# Side-chain choices in a minibinder for Cys-tRNA(Pro)/Cys-tRNA(Cys) deacylase

The surface this binder covers combines a helical patch bearing leucine and proline with loops that offer nonpolar side chains, backbone hydrogen-bonding groups and positive charges. It belongs to a Cys-tRNA(Pro)/Cys-tRNA(Cys) deacylase from the Terrabacteria group.

Target sequence: MSKNTDKTNVMRILDQKKIEYRIHTYDNSMLNAVEVANSLGHELAMVYKTLVTEGRTKEHYVFMVPSDKELDLKKAAKAAGEKSLDMIAQKELLPLTGYIHGGCSPIGMKKQFRTFIDRTADNVETICFSGGRVGYQVQLPLRDLQKVIRVTVADLAKDM

Starting 63-residue minibinder: MIEEAKMERSLLNPDQKRIFEFLHDKWPGMPPEKIKDAAEQFSARYIDRGATVEQFKEIYDRM

Predicted structure:
Amino acid sequence: MSKNTDKTNVMRILDQKKIEYRIHTYDNSMLNAVEVANSLGHELAMVYKTLVTEGRTKEHYVFMVPSDKELDLKKAAKAAGEKSLDMIAQKELLPLTGYIHGGCSPIGMKKQFRTFIDRTADNVETICFSGGRVGYQVQLPLRDLQKVIRVTVADLAKDM
Amino acid sequence: MIEEAKMERSLLNPDQKRIFEFLHDKWPGMPPEKIKDAAEQFSARYIDRGATVEQFKEIYDRM
Repeated sequence: MSKNTDKTNVMRILDQKKIEYRIHTYDNSMLNAVEVANSLGHELAMVYKTLVTEGRTKEHYVFMVPSDKELDLKKAAKAAGEKSLDMIAQKELLPLTGYIHGGCSPIGMKKQFRTFIDRTADNVETICFSGGRVGYQVQLPLRDLQKVIRVTVADLAKDM
Repeated sequence: MIEEAKMERSLLNPDQKRIFEFLHDKWPGMPPEKIKDAAEQFSARYIDRGATVEQFKEIYDRM
């Protein structure tokens, strides 16, 4: 009996859609996306964090950006077609998505939101992102994520 | 509490049940499966590290 027999909702969705993916686990004490990315090592192509925003229209938008970068809210607003965006309050994440901070996946959210991924995803063979539970990450090609959810590639990260 | 919520709650340990009830009351429109997953993860992050359920509730309300 191993941890691999404990399937998250994200993994069950990927299995149901016959998507091949790799699972990575990490220490549940890690709350920082950069710490999680570092613990997974150099074998991973690119680790993305999943961020939820609210537009001036009160609509919500999901953004995936590299774990070592910050979301540029002006670029994000442009991609979403909003005049401006704000990050939601942390406690709002659970009722909006069904996930808690550190375990938020773009897959399996309780409601469909327009979702974007940073243009860096076009330059890597695979992407790594939350498996929907703190301590789990999944790794698969962007093209396979696009079989599961609608995701738009856009320029999202702050410049250096 | 509807039948689905009772079933999901029954799978939890006592501290997780108290967290489940807190989140269920706060977010009544959420699927019970999502509340269960959240209760398990919050228990691991806070209760397993020495917080009481009451301390967790205060932390959550301030998020």

Nothing here is measured: a computational model predicts both the structures and the changes in binding.

Initially, the binder's third helix lies across target L94, I100 and R133, while its C-terminal end meets target Q90 and K91. Each design is made from, and compared with, the best variant so far, called the template. All mutations are in the binder.

## M30L

Q: What does leucine do in place of this loop methionine?

A: M30L brings a large predicted gain and becomes the template. Methionine rests against target L94 and P95; leucine keeps L94 and exchanges P95 for K110. Its shorter, less flexible side chain may fit more neatly between the target leucine and the lysine's hydrocarbon stem.

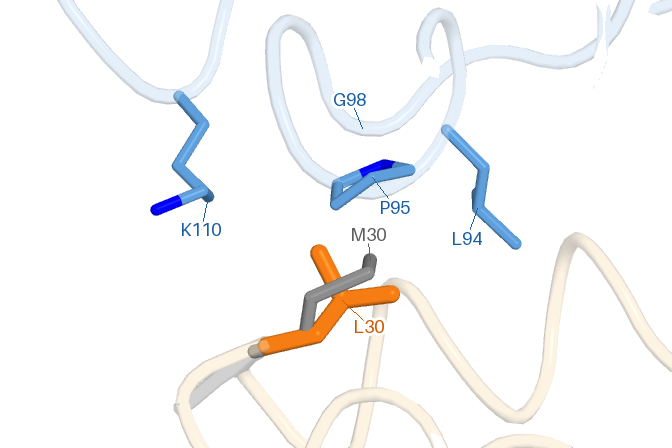
M30L near target L94, P95 and K110, with the old side chain gray, the new one orange and target residues blue. Throughout, dashed lines are the polar contacts of just the one model drawn; the text goes by what most predictions agree on, which may be fewer bonds.

## Y60E

Q: How does glutamate compare with tyrosine in the fourth helix?

A: With Y60E, the modelled interface deteriorates sharply. Tyrosine lies against target K91 and hydrogen-bonds to its backbone, whereas glutamate finds no lasting partner. Binder D61 also loses its hydrogen bond to K91. New contacts elsewhere, including a salt bridge from binder E33 to target R12, do not compensate.

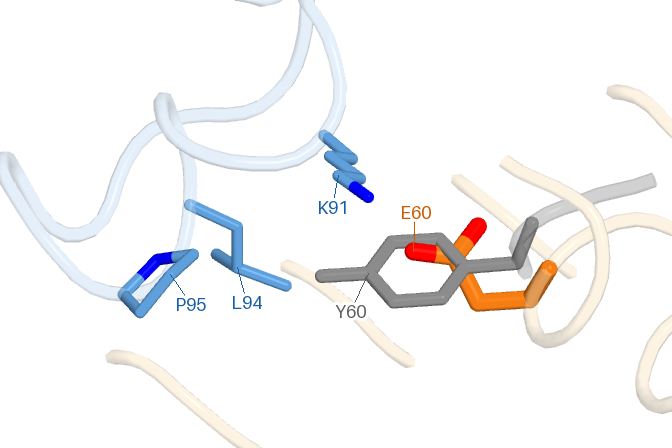
Y60E beside target K91, L94 and P95.

## E40Y

Q: And the opposite exchange, in the third helix?

A: E40Y is expected to hurt. Glutamate forms a salt bridge with target R133, while uncharged tyrosine makes no persistent contact. The missing charge pair is the likely cost.

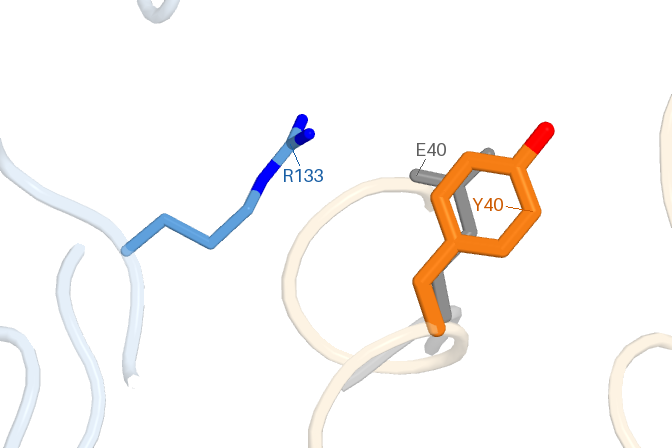
E40Y beside target R133.

## L30H/E33D

Q: Suppose histidine enters the loop and a nearby acid is shortened?

A: The calculation strongly disfavors L30H/E33D and cannot place the binder reliably. In the template, L30 touches target L94 and K110, while binder E33 has no stable partner on the target. A polar ring at a nonpolar contact is the natural suspect, but the two effects are not separated.

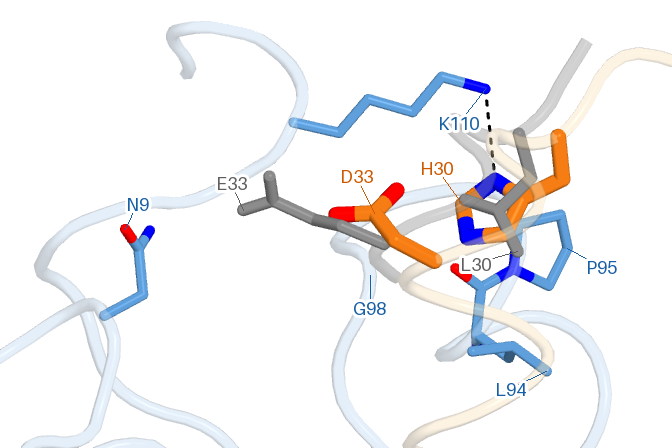
L30H/E33D with target N9, L94, P95 and K110.

## F42A

Q: What follows from trading a third-helix phenylalanine for alanine?

A: Predicted affinity is much lower for F42A, and the binding arrangement becomes uncertain. The phenyl ring sits against target I100, a hydrophobic neighbor that alanine's methyl group probably cannot reach.

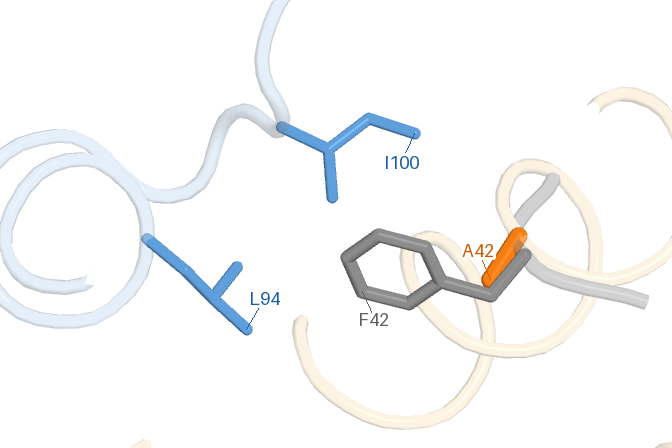
F42A near target L94 and I100.

## L30W

Q: How does tryptophan fare in place of the loop leucine?

A: L30W gives a large predicted loss, with no dependable model of the complex. The space leucine occupies beside target L94 and K110 may be too tight for an indole ring. Shape appears to matter as well as hydrophobicity.

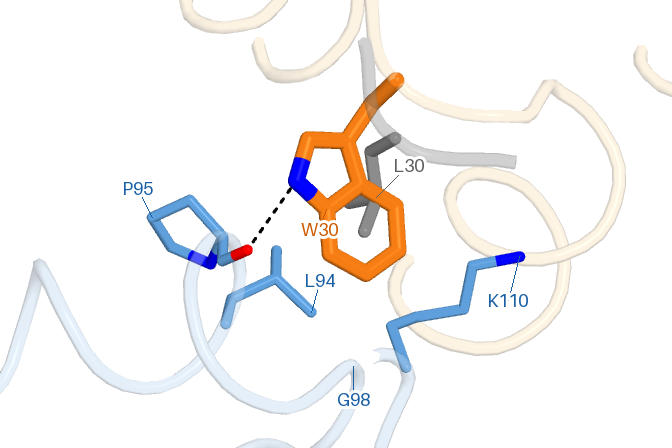
L30W among target L94, P95, G98 and K110.

## R45N

Q: What if a third-helix arginine becomes asparagine?

A: R45N is expected to hurt badly. Arginine leans on target L31 and hydrogen-bonds to the backbone of target H101. Short, polar asparagine may do neither job, though the variant's placement is too uncertain to confirm this.

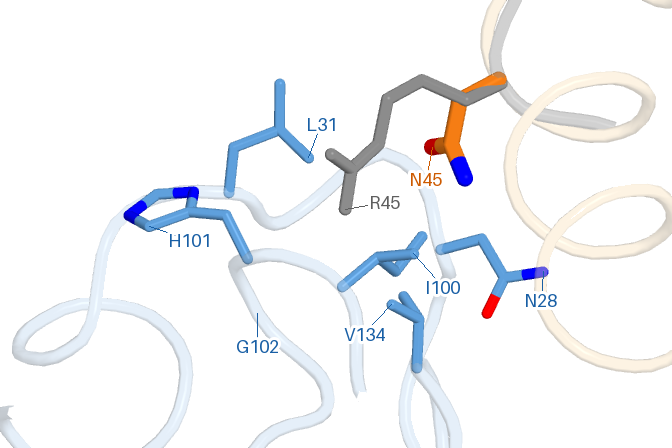
R45N laid onto the earlier design's pose, near target L31, H101 and V134.

## F42V/R45V

Q: What happens with valine at both of these third-helix positions?

A: F42V/R45V is heavily disfavored by the calculation, which settles on no clear binding mode. Gone are the ring that meets target I100 and the arginine that reaches target L31 and H101. Valine is short and a poor helix former, and either mutation could be responsible.

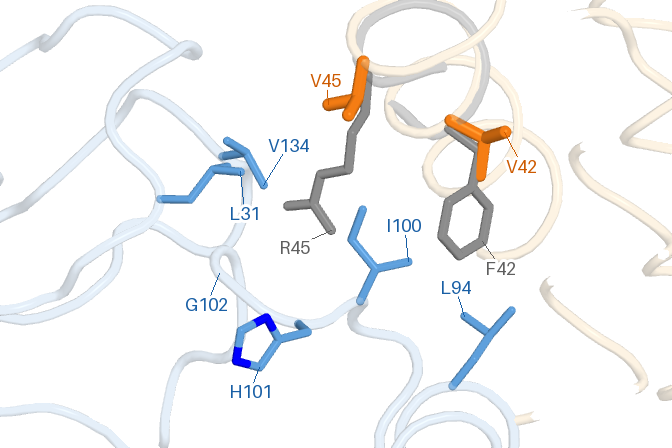
F42V/R45V overlaid on the earlier design's pose, with target L31, L94, I100 and H101.

## E40L

Q: Does leucine suit position 40?

A: E40L lowers predicted affinity. The salt bridge to target R133 disappears and no lasting contact replaces it. Leucine and tyrosine thus both suggest that the negative charge is what counts here.

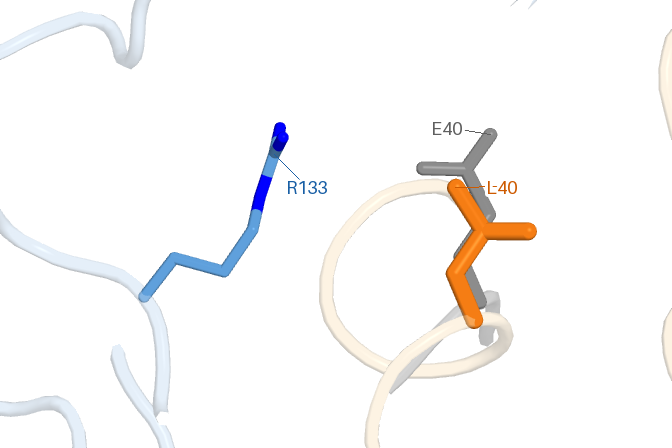
E40L next to target R133.

## P31T/M63E

Q: What about threonine in the loop together with glutamate at the C-terminus?

A: The modelled interface deteriorates greatly with P31T/M63E. Threonine gives up the template proline's contact with target K110. Methionine nestles against target Q90 and K91, but glutamate only grazes these and A89. Packing thins at both sites, so neither mutation can take the blame alone.

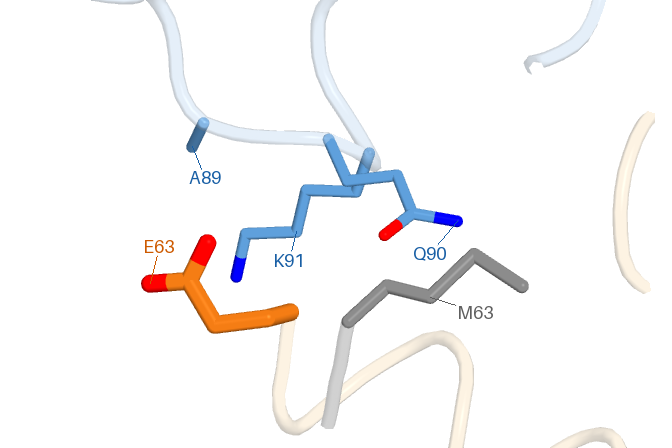
M63E beside target A89, Q90 and K91.

## Q41S

Q: What does serine do in place of this third-helix glutamine?

A: Q41S produces a large predicted loss and leaves the binder's placement in doubt. Glutamine lies against target I100 and R133 and hydrogen-bonds to the backbone of target V134. Serine is polar too, but probably too short to reach these partners.

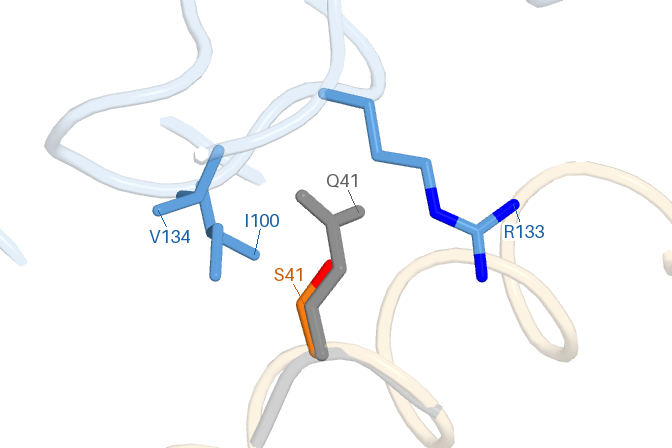
Q41S superimposed on the earlier design's pose, near target I100, R133 and V134.

## K34I

Q: How does isoleucine compare with lysine early in the third helix?

A: K34I is favored by the calculation and joins M30L in the template. Both side chains contact target G98, and binder L30 now also reaches target P95. Glycine leaves its backbone accessible, which may suit a compact nonpolar neighbor. Removing a positive charge near target K110 could also help.

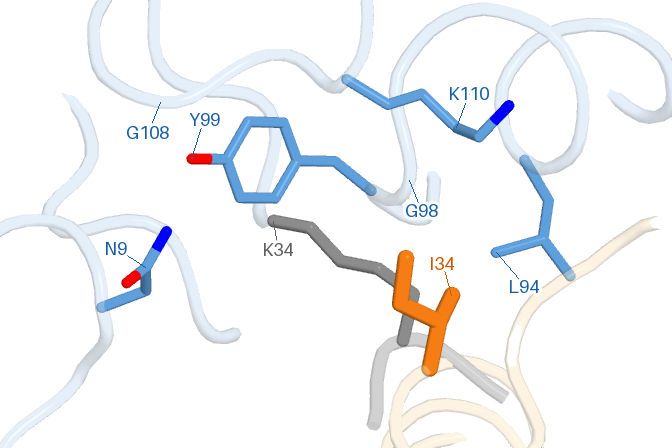
K34I near target L94, G98 and K110.

## I2S/R45L

Q: What comes of serine near the N-terminus plus leucine at position 45?

A: Predicted affinity is higher with I2S/R45L, and both are carried forward. Leucine gives up arginine's hydrogen bond to target H101, keeps target L31 and adds target N28 and V134. Binder I34 also gains contact with target K110. Position 2 has no lasting target contact in either form, so broader packing by leucine is the likelier cause, although it is not tested alone.

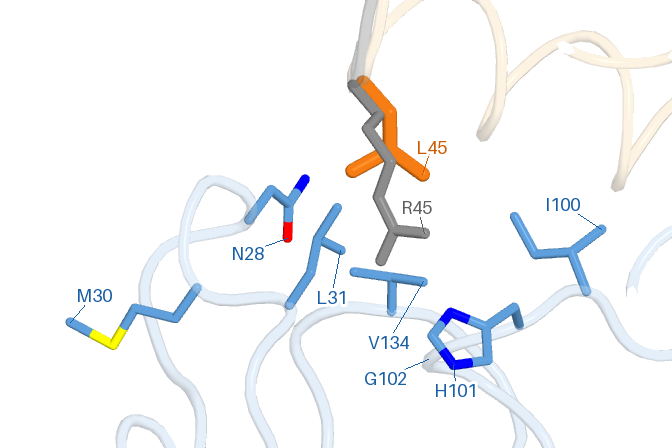
R45L among target N28, L31, H101 and V134.

## P31D

Q: Suppose the loop proline becomes aspartate?

A: P31D leaves predicted affinity about the same, and the template keeps proline. Either residue only brushes target K110, so the added negative charge yields no salt bridge. Binder L45 loses touch with target N28, at little apparent cost.

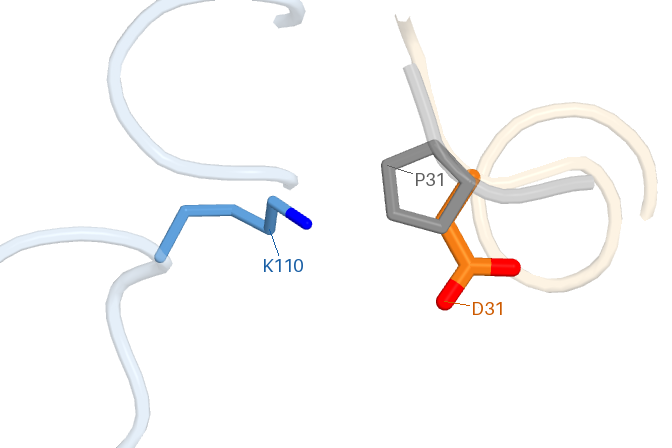
P31D beside target K110.

## L23V

Q: How does valine compare with leucine in the second helix?

A: The modelled interface is about as good with L23V, which is not carried forward. Leucine rests on target L94, while the shorter valine hardly reaches it. Binder R49 gains a hydrogen bond to the backbone of target N28, which may offset the thinner packing.

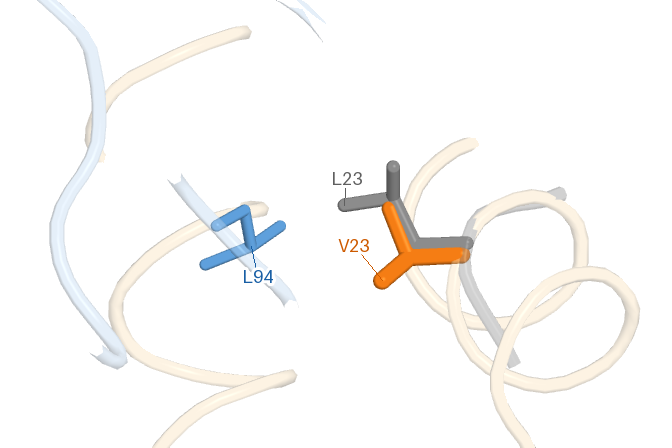
L23V next to target L94.

## Q41F

Q: What happens with an aromatic ring at position 41?

A: Q41F is strongly disfavored by the calculation, and no trustworthy arrangement of the complex emerges. Phenylalanine cannot supply glutamine's hydrogen bond to the backbone of target V134, and its ring may crowd target I100 and R133. Taken with serine, this suggests that the site needs both reach and a polar tip.

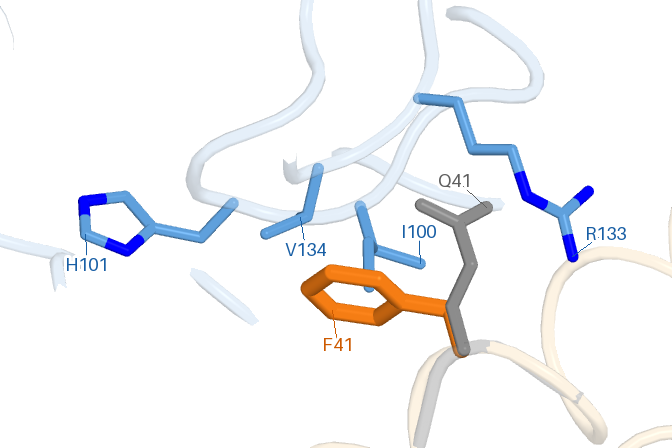
Q41F laid onto the earlier design's pose, with target I100, H101, R133 and V134.

## M63I

Q: And isoleucine in place of the C-terminal methionine?

A: M63I is expected to hurt, so methionine stays. Isoleucine still touches target Q90 and adds a backbone-to-backbone hydrogen bond with it, but gives up target K91. Binder L45 also loses target N28. Methionine's long, flexible, nonpolar chain may be better at spanning Q90 and K91.

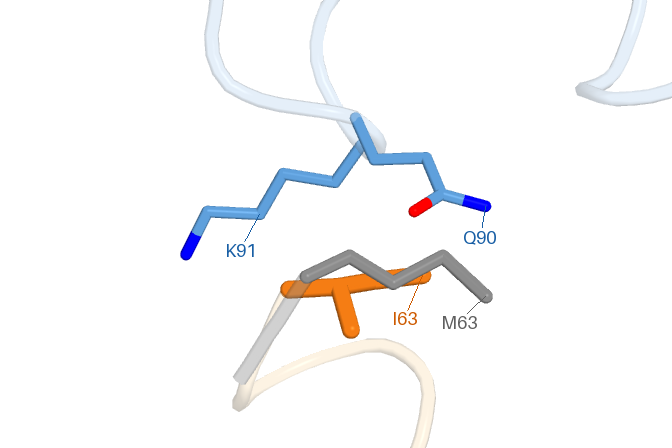
M63I beside target Q90 and K91.

## I2S/M30L/K34I/R45L

The best design overall carries these four mutations. It shows a large predicted gain over the start, and its interface is modelled with confidence.

Final sequence: MSEEAKMERSLLNPDQKRIFEFLHDKWPGLPPEIIKDAAEQFSALYIDRGATVEQFKEIYDRM

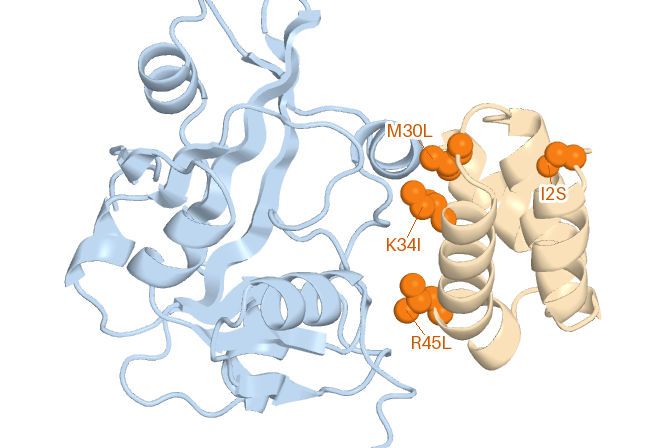
The whole final complex, with the target pale blue, the binder pale orange and the side chains of I2S/M30L/K34I/R45L as orange spheres.

## What this target wants from a binder

Along the binder's third helix, the predictions favor an acid at position 40 to pair with target R133, glutamine at 41 to reach the backbone of target V134, and a large hydrophobic ring at 42 against target I100. They also favor medium-sized aliphatic side chains nearby: leucine at 30 beside target L94, P95 and K110, isoleucine at 34 over target G98, and probably leucine at 45 against target N28, L31 and V134. At the C-terminal end, binder Y60 and M63 are the preferred partners for the patch around target Q90 and K91.

Binder positions 23 and 31 appear more forgiving, accepting valine and aspartate respectively. The predictions argue against removing the charge at 40, placing short side chains at 41, 42 or 45, introducing bulky rings at 30 or 41, and trading packing at 60 or 63 for an acid merely because a target lysine is close.